# Mutating an antibody Fv against a VbhA domain protein

Our target is an antitoxin VbhA domain-containing protein from Xanthomonadaceae.

Target sequence: MKQGSTHSPLPLDEQEAQLRHAHVESWIADQHAAGFGVDQHMANALDAYLEGAVALPELLTELRRPYLQ

Starting Fv, numbered sequentially along each chain: VH: QVQLVQSGAEVKKPGASVKVSCKASGYTETNSSDNWVRQATGQGLEWMGGMPLYNGKTGYAQKFQGRVTMTTNTAISTAYMELSSLRSEDTAVYYCVRMRRRVSQSGWTYWLDPWGQGTLVTVSS VL: QSVLTQPPSASGTPGQRVTISCSGSSSNIGSHDVSWYQQLPGTAPKLLIYSNDERPSGVPDRFSGSKSGTSASLAIGGLQSEDEADYYCAAKDSSDDTSVVFGGGTRLTVL

Here is the predicted structure of the unmutated complex.
């Protein structure tokens, strides 16, 4: 019974954390296989995703966004 | 921000096993792994193995393969290292340590922080 | 013995600058970032430098790191008596993802 329970905020659960790590590892590997690097903007976005600070749609937007001029 | 507190000193006879515990408190990044490093008296640091928090897949240094087992009890935020078939040359301070990583322009960058206080294991007859 | 090579000892007088070298190979320092650790007598190692040249909060800016090719260097400027400690470099080794290799350590004496 969850009604009336008090919950503290929790970090990413283990399955979600594992999924996010697999996503990032695959993305980095694909970039390297295609001959592309990872710039600091991309690195910061990927780290934020791994820490649970952003969701996947936001990450994908950041990875495709034109760099600031 | 995370602290690692290890179990107390142990005295063992040759042929026995030892299991050292390492309790984490405070916030823990999932982008880290539980690692164990030992140091014999007056000697350098020796990596024994590690286990990423996000997948639990252990990797052991070849020297310890077959004698070391690293496990966790996530309900109490505690990692364990068990070393079997002890010999006198296993006398050392055993450290638990978190290996952290971040995405960098070169792929991944890694470092060891924080360290536990160390557990002296003495193997003598 | 150690995969990464450090001089076994170094020394300096207060106020001077000391450097400690760390030599590896293409599979470790040549492919991976270097971190440095300070170990005061009777204590656990403490992170001093990560990502070749980054300082964590609380580490004075007189500590600096660099990397070139398969070698790395730790520099300690404005040497102080409390810097007397053992210093270790470390890096990942490409032979597997989880492997960490250390230098043999350098004992720094402040004269």
């Amino acid at each position: 019974m969850k009604q009336g329970s008090t919950h503290s905020p929790l970090p990413l659960d283990e399955q979600e954390a594992q999924l996010r790590h697999a996503h990032v590892e695959s993305w980095i590997a694909d970039q390297h296989a295609a001959g592309f690097g990872v710039d600091q903007h991309m690195a910061n976005a990927l780290d934020a995703y791994l820490e649970g600070a952003v969701a996947l749609p936001e990450l994908l937007t950041e990875l495709r966004r034109p760099y600031l001029q | 921000q995370v602290q690692l507190v290890q179990s107390g000193a142990e005295v063992k006879k040759p042929g026995a096993s030892v299991k050292v515990s390492c309790k984490a408190s405070g916030y823990t990044e999932t982008n880290s792994s539980d690692n164990w490093v030992r140091q014999a008296t007056g000697q350098g640091l020796e990596w024994m193995g590690g286990m990423p928090l996000y997948n639990g897949k252990t990797g052991y240094a070849q020297k310890f393969q077959g004698r070391v087992t690293m496990t966790t009890n996530t309900a109490i935020s505690t990692a364990y290292m068990e070393l079997s078939s002890l010999r006198s040359e296993d006398t050392a301070v055993y450290y638990c340590v978190r290996m952290r990583r971040r995405v960098s322009q070169s792929g991944w960058t890694y470092w060891l922080d924080p360290w536990g206080q160390g557990t002296l294991v003495t193997v003598s007859s | 013995q150690s995969v990464l090579t450090q001089p076994p000892s170094a020394s300096g007088t207060p106020g001077q600058r000391v450097t400690i070298s760390c030599s590896g190979s293409s599979s470790n320092i040549g492919s991976h970032d270097v971190s440095w650790y300070q170990q005061l007598p009777g204590t656990a190692p403490k992170l001093l430098i990560y990502s070749n040249d980054e300082r964590p909060s609380g580490v004075p800016d007189r500590f600096s790191g660099s990397k070139s090719g398969t070698s790395a260097s730790l520099a300690i400027g404005g040497l102080q008596s409390e810097d007397e400690a053992d210093y270790y470099c470390a890096a990942k080794d490409s032979s597997d993802d989880t492997s960490v290799v250390f230098g043999g350590g350098t004992r720094l004496t402040v004269l």

Nothing here is measured: every structure and every effect on binding is a model's prediction.

## Heavy Y54P+N55F+R101Y

We begin with three mutations at once. Heavy Y54, in CDR-H2, rests against target Q18 and H21 and hydrogen-bonds to E25, while heavy N55 grazes Q18. Heavy R101, in CDR-H3, hydrogen-bonds to target H21 and forms a salt bridge with E25.

With Y54P+N55F+R101Y, predicted affinity falls sharply. The model cannot place this variant reliably. Losing the charge pair could be responsible, as could trading a tyrosine for a rigid proline, but we cannot separate the effects. The starting Fv remains our parent sequence, the one we build on.

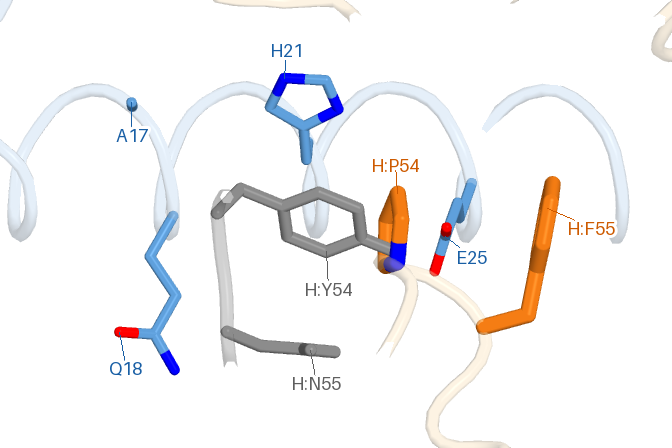
Heavy Y54P and N55F, laid onto the earlier pose near target A17, Q18, H21 and E25, with old side chains gray, new ones orange and target residues blue. Throughout, dashed lines are the polar contacts of just the one model drawn; the text goes by what most predictions agree on, which may be fewer bonds.

## Heavy S104M

Heavy S104 sits in CDR-H3, just brushing target V38 and A43. According to the structural model, S104M decreases binding. No dependable pose emerges, so we can only guess that a long methionine is harder to accommodate than a small serine. We keep the serine.

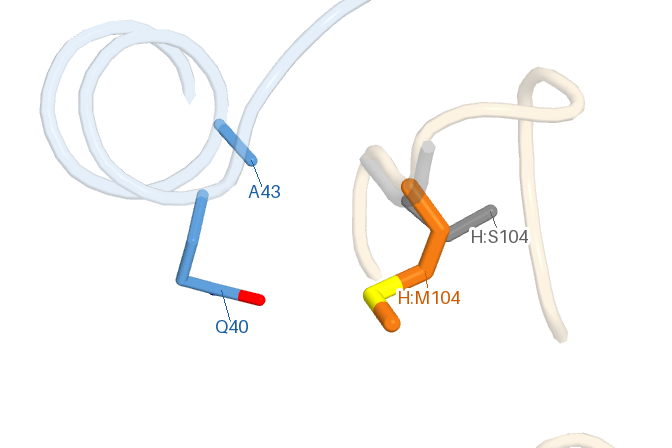
Heavy S104M with target Q40 and A43.

## Heavy V103A+S104R+S106I

Heavy V103 nestles among target I28, A43, L46 and D47, with a backbone hydrogen bond to D47. Heavy S104 lies beside it, and heavy S106 skims target H32.

Swapping in V103A+S104R+S106I is expected to leave a weaker binder. The pose is again uncertain. Alanine would fill less of that largely hydrophobic patch, although either of the other mutations could contribute. The parent sequence stands.

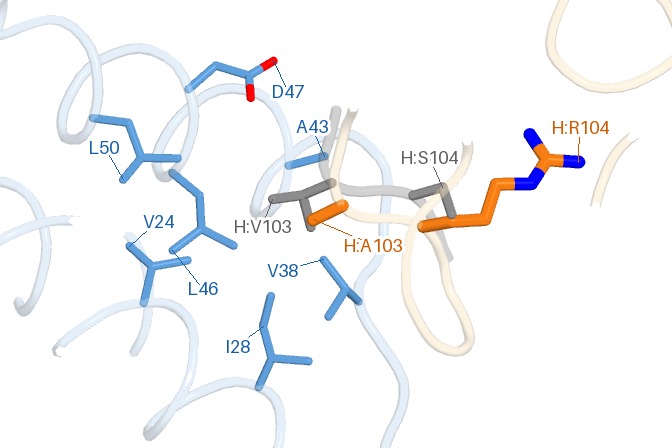
Heavy V103A and S104R with target V24, I28, V38, A43, L46, D47 and L50.

## Heavy Y54D

Now take heavy Y54 alone, with its ring against target Q18 and H21 and its hydrogen bond to E25. It seems from the prediction that Y54D binds much less strongly than the parent sequence. We get no trustworthy pose. Aspartate gives up the ring's surface and brings a negative charge near target E25, and both may hurt. Tyrosine stays.

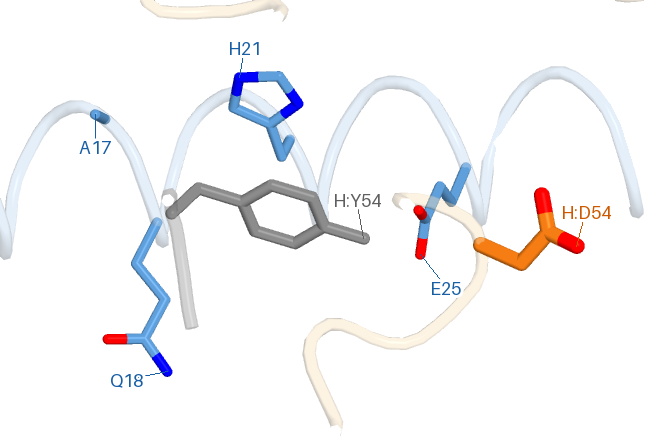
Heavy Y54D, laid onto the earlier pose, with target A17, Q18, H21 and E25.

## Heavy Q105Y

Heavy Q105 leans on D39, in a loop of the target. With Q105Y, predicted affinity rises.

The tyrosine lies against target G37, and its backbone hydrogen-bonds to the backbone of V38. Elsewhere, heavy V103 gains contact with target V38, and target E25 now hydrogen-bonds to heavy W108 in place of heavy Y54. A glycine leaves the main chain exposed, so a flat ring can plausibly settle there and help seat CDR-H3. This design becomes the parent sequence.

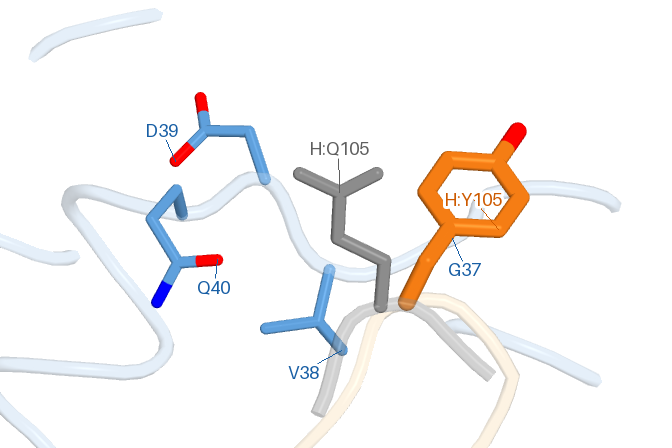
Heavy Q105Y with target G37, V38, D39 and Q40.

## Heavy N55W

Back in CDR-H2, heavy N55 makes only glancing contact with target Q18. According to the structural model, N55W greatly decreases binding. The variant has no convincing placement, so contacts cannot tell us why tryptophan fares poorly in this setting. We do not carry it forward.

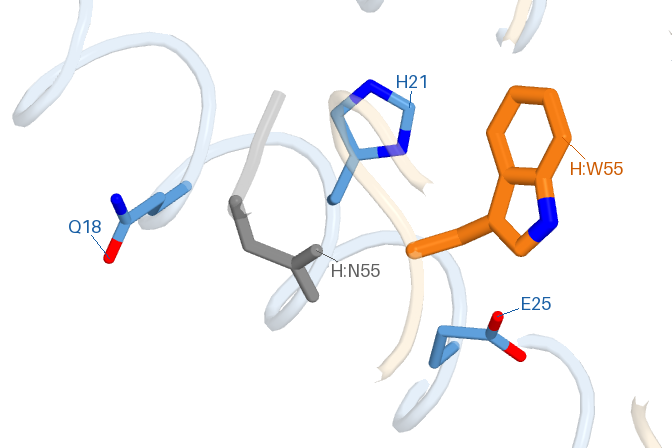
Heavy N55W, laid onto the earlier pose, with target Q18, H21 and E25.

## Heavy S106Y

Heavy S106 only just reaches target H32. Swapping in S106Y is predicted to give a stronger binder.

Notice that the tyrosine hardly touches H32 either. The new contact is next door, where heavy Y105 now rests on target V38. The benefit may therefore be indirect, through the shape of the loop. S106Y joins Q105Y in the parent sequence.

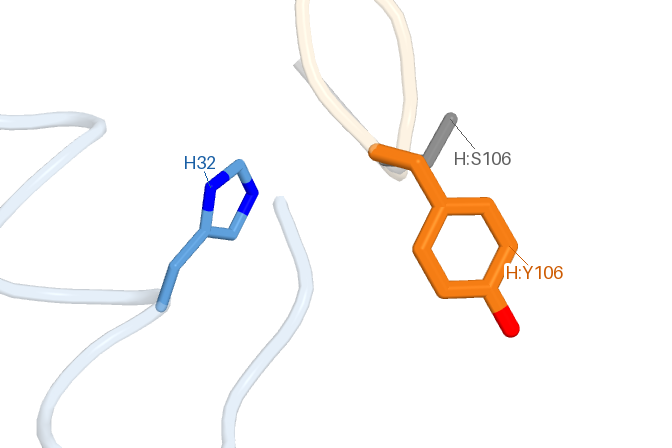
Heavy S106Y with target H32.

## Heavy Y54N

In the current parent sequence, heavy Y54 covers target A17, Q18 and H21, with a backbone hydrogen bond to Q18. It seems that Y54N binds far less strongly in the model.

The asparagine only grazes target Q18, H21 and E25. The likely cost is lost packing against this helix, since no acidic group is introduced this time. We leave the parent sequence alone.

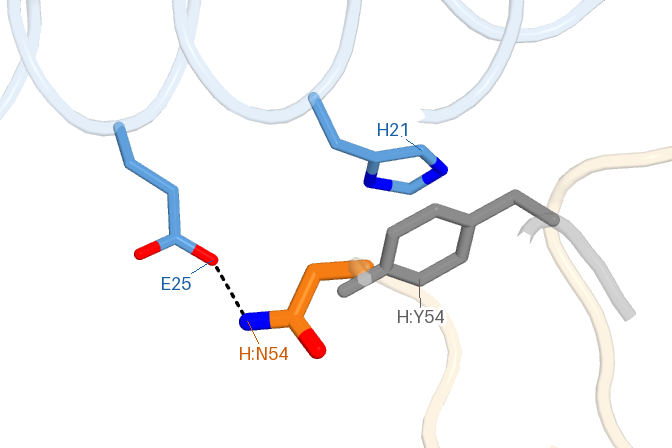
Heavy Y54N with target H21 and E25, the old binder laid onto the new pose.

## Heavy R101Q+R102K+Y105T

Heavy R101 holds target H21 and E25. Heavy R102 lies against target D47 and forms a salt bridge with E51, and heavy Y105 engages target G37 and V38.

With R101Q+R102K+Y105T, computed affinity drops steeply, and no reliable pose is found. Glutamine cannot form a salt bridge, lysine keeps the charge without arginine's broad head, and threonine has no ring. Any of these could matter, and we adopt none.

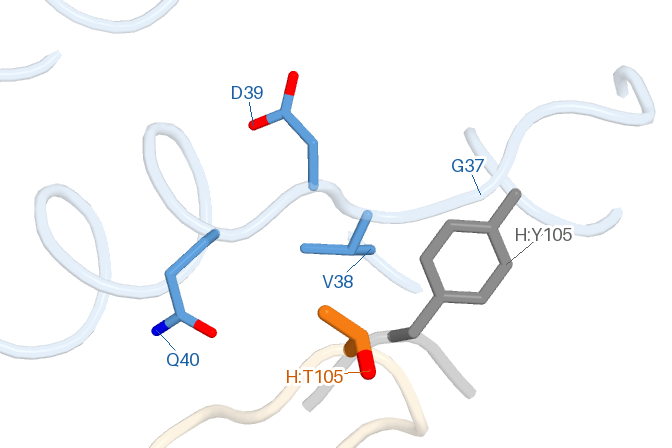
Heavy Y105T with target G37, V38, D39 and Q40.

## Heavy Y54N+N55W+Y110E

Heavy Y54 covers target A17, Q18 and H21, and heavy N55 now rests on Q18. Heavy Y110, in CDR-H3, has no lasting contact with the target. According to the structural model, Y54N+N55W+Y110E increases binding.

Heavy N54 now sits snugly against target A17, Q18 and H21, and heavy W55 lies on H21. Heavy E110 still makes no steady contact. In CDR-H1, heavy Y27 gains a hydrogen bond to target E51, and heavy T30 gains hydrogen bonding to H21.

Remember that Y54N and N55W each did badly alone, in their respective backgrounds. Perhaps tryptophan supplies the aromatic surface that asparagine gives up, or Y110E changes how the loops sit. We cannot credit any one mutation, and all three enter the parent sequence.

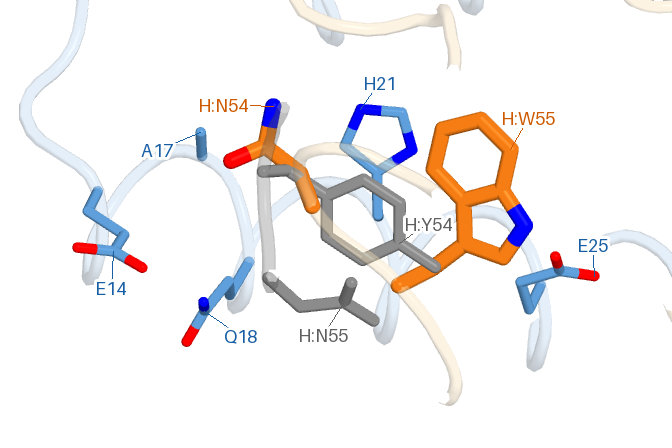
Heavy Y54N and N55W with target E14, A17, Q18, H21 and E25.

## Heavy R101G

Heavy R101 still has its hydrogen bond to target H21 and its salt bridge with E25. Swapping in R101G is expected to leave a much weaker binder.

The model finds no pose it trusts. Glycine removes both interactions and may loosen the loop. Every design that replaces this arginine does very poorly, which suggests it is an anchor, and we retain it.

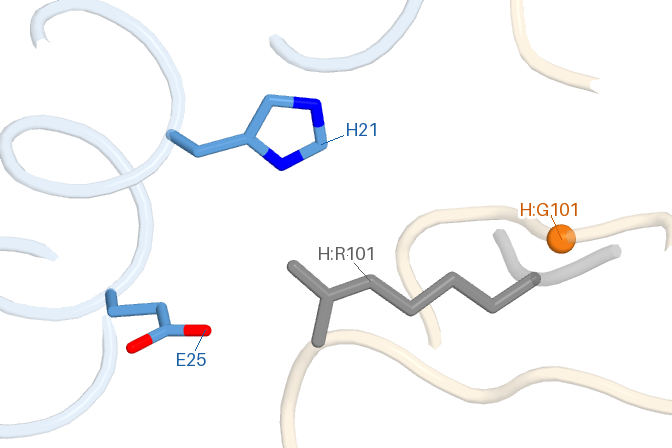
Heavy R101G with target H21 and E25.

## Heavy G107R

Heavy G107 passes lightly by target I28 and H32. It seems from the prediction that G107R binds far less strongly than the parent sequence.

Without a credible pose, we can only speculate: there may be no room for a side chain, or the loop may need backbone angles that favor glycine. The glycine stays.

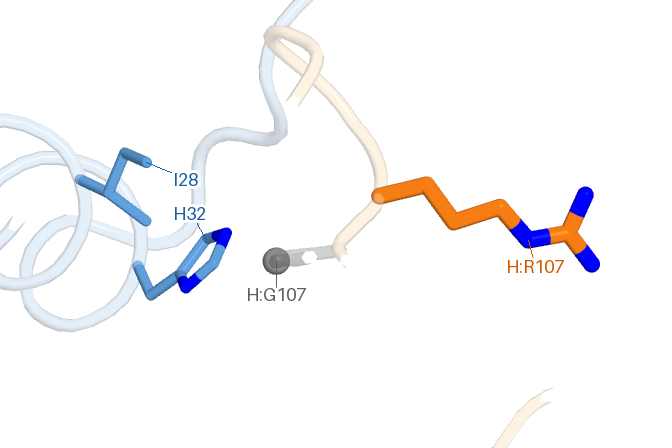
Heavy G107R, laid onto the earlier pose, with target I28 and H32.

## Heavy R102G

Heavy R102 lies along target D47. With R102G, predicted affinity falls a long way.

Glycine scarcely reaches D47, and the pose shifts. Heavy T30 picks up target L12 and heavy N31 hydrogen-bonds to H21, but the bonds from heavy Y27 to target E51 and from heavy T30 to H21 disappear. A long, positive side chain on this acidic patch probably helps position the whole Fv. We keep the arginine.

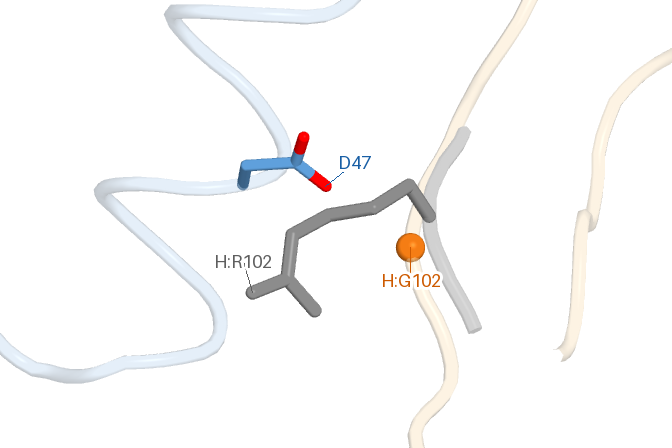
Heavy R102G with target D47.

## Heavy N54Y

Here we restore tyrosine at heavy 54, where asparagine contacts target A17, Q18 and H21. According to the structural model, N54Y leaves binding essentially unaffected.

The ring keeps those contacts and extends to target E14, to no clear advantage. With heavy W55 and E110 present, either residue apparently serves. So the asparagine is unlikely to explain the earlier gain, and tryptophan can coexist with heavy Y54 after all. The parent sequence keeps N54.

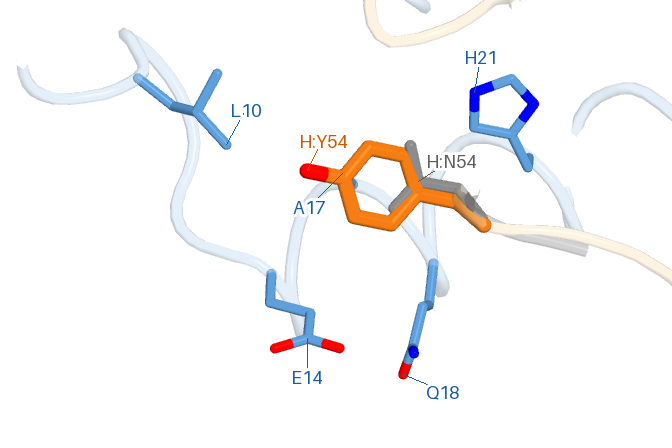
Heavy N54Y with target L10, E14, A17, Q18 and H21.

## Heavy E29Y+N54Y+Y105G

Heavy E29 rests on target E51, and heavy N54 on A17, Q18 and H21. Heavy Y105 spans target G37, V38 and D39, with its backbone bonded to that of V38. Swapping in E29Y+N54Y+Y105G is predicted to leave a far weaker binder.

Heavy Y29 still meets target E51, and heavy Y54 again reaches E14. Heavy G105 keeps the backbone bond but loses the packing. The pose moves: heavy N31 gains target L50 and heavy Y106 gains G37, while heavy V103 and R102 let go of D47. Since N54Y alone is neutral, I suspect the missing ring at heavy 105, though E29Y may share the blame. Nothing is carried forward.

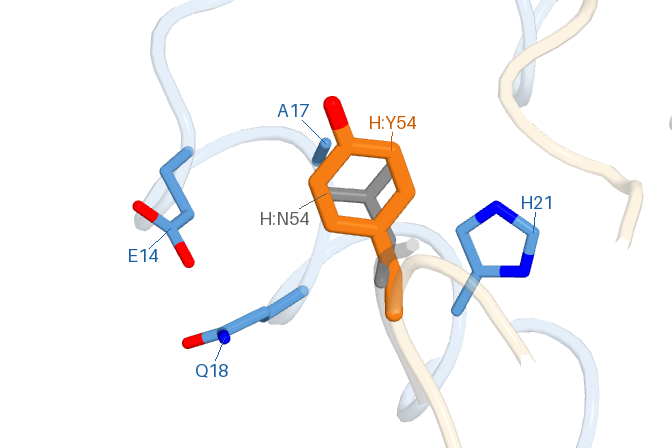
Heavy N54Y with target E14, A17, Q18 and H21.

## Heavy Y27D

Heavy Y27, in CDR-H1, hydrogen-bonds to target E51. It seems that Y27D binds less strongly than the parent sequence in the model.

Aspartate makes no steady contact. Heavy E29 also loses target E51, and heavy T30 loses hydrogen bonds to H21 and E51. A short acid is a poor partner for glutamate, and it probably unsettles its neighbors too. We keep the tyrosine.

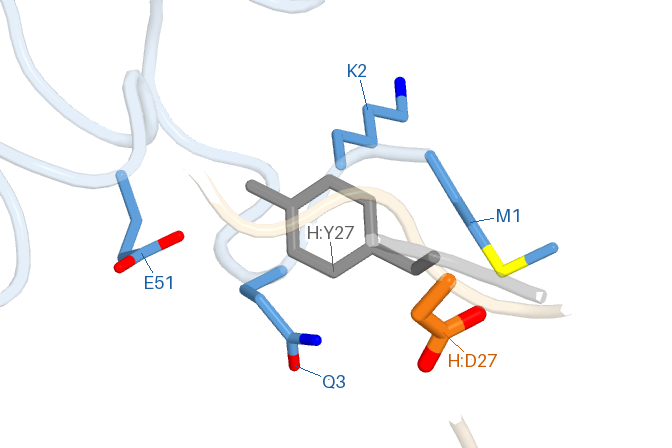
Heavy Y27D with target M1, K2, Q3 and E51.

## Where we arrive

The best design carries heavy Y54N+N55W+Q105Y+S106Y+Y110E, with the light chain unchanged. It is predicted to bind far better than the starting Fv, and its interface is modelled with confidence.

Its sequence: VH: QVQLVQSGAEVKKPGASVKVSCKASGYTETNSSDNWVRQATGQGLEWMGGMPLNWGKTGYAQKFQGRVTMTTNTAISTAYMELSSLRSEDTAVYYCVRMRRRVSYYGWTEWLDPWGQGTLVTVSS VL: QSVLTQPPSASGTPGQRVTISCSGSSSNIGSHDVSWYQQLPGTAPKLLIYSNDERPSGVPDRFSGSKSGTSASLAIGGLQSEDEADYYCAAKDSSDDTSVVFGGGTRLTVL

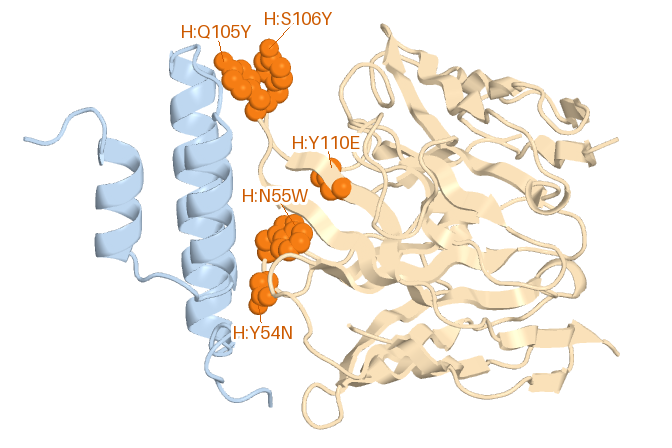
The whole final complex, with the target pale blue, the binder pale orange and side chains that differ from the start as orange spheres.

## What this target wants

The predictions favor an interface carried by the heavy chain, especially CDR-H3. They favor arginine at heavy 101, for target H21 and E25, and at heavy 102, along D47. Heavy V103 and W108 supply hydrophobic contact around target I28, L46 and L50, though neither is tested alone. Tyrosine is preferred at heavy 105, over the target's G37–D39 loop, and at heavy 106, where it may act indirectly.

Along the target helix bearing A17, Q18 and H21, the favored designs have an aromatic residue at heavy 54 or 55. Context matters, because heavy W55 succeeds only in designs that also carry Y106 and E110. In CDR-H1, the predictions favor the hydrogen bonding of heavy Y27 to target E51, and of heavy T30 to H21 and E51.

They argue against aspartate at heavy 27 or 54, near the target's glutamates, and against stripping either arginine to glycine. They also discourage long side chains at heavy 104 and 107, where light contact need not mean spare room.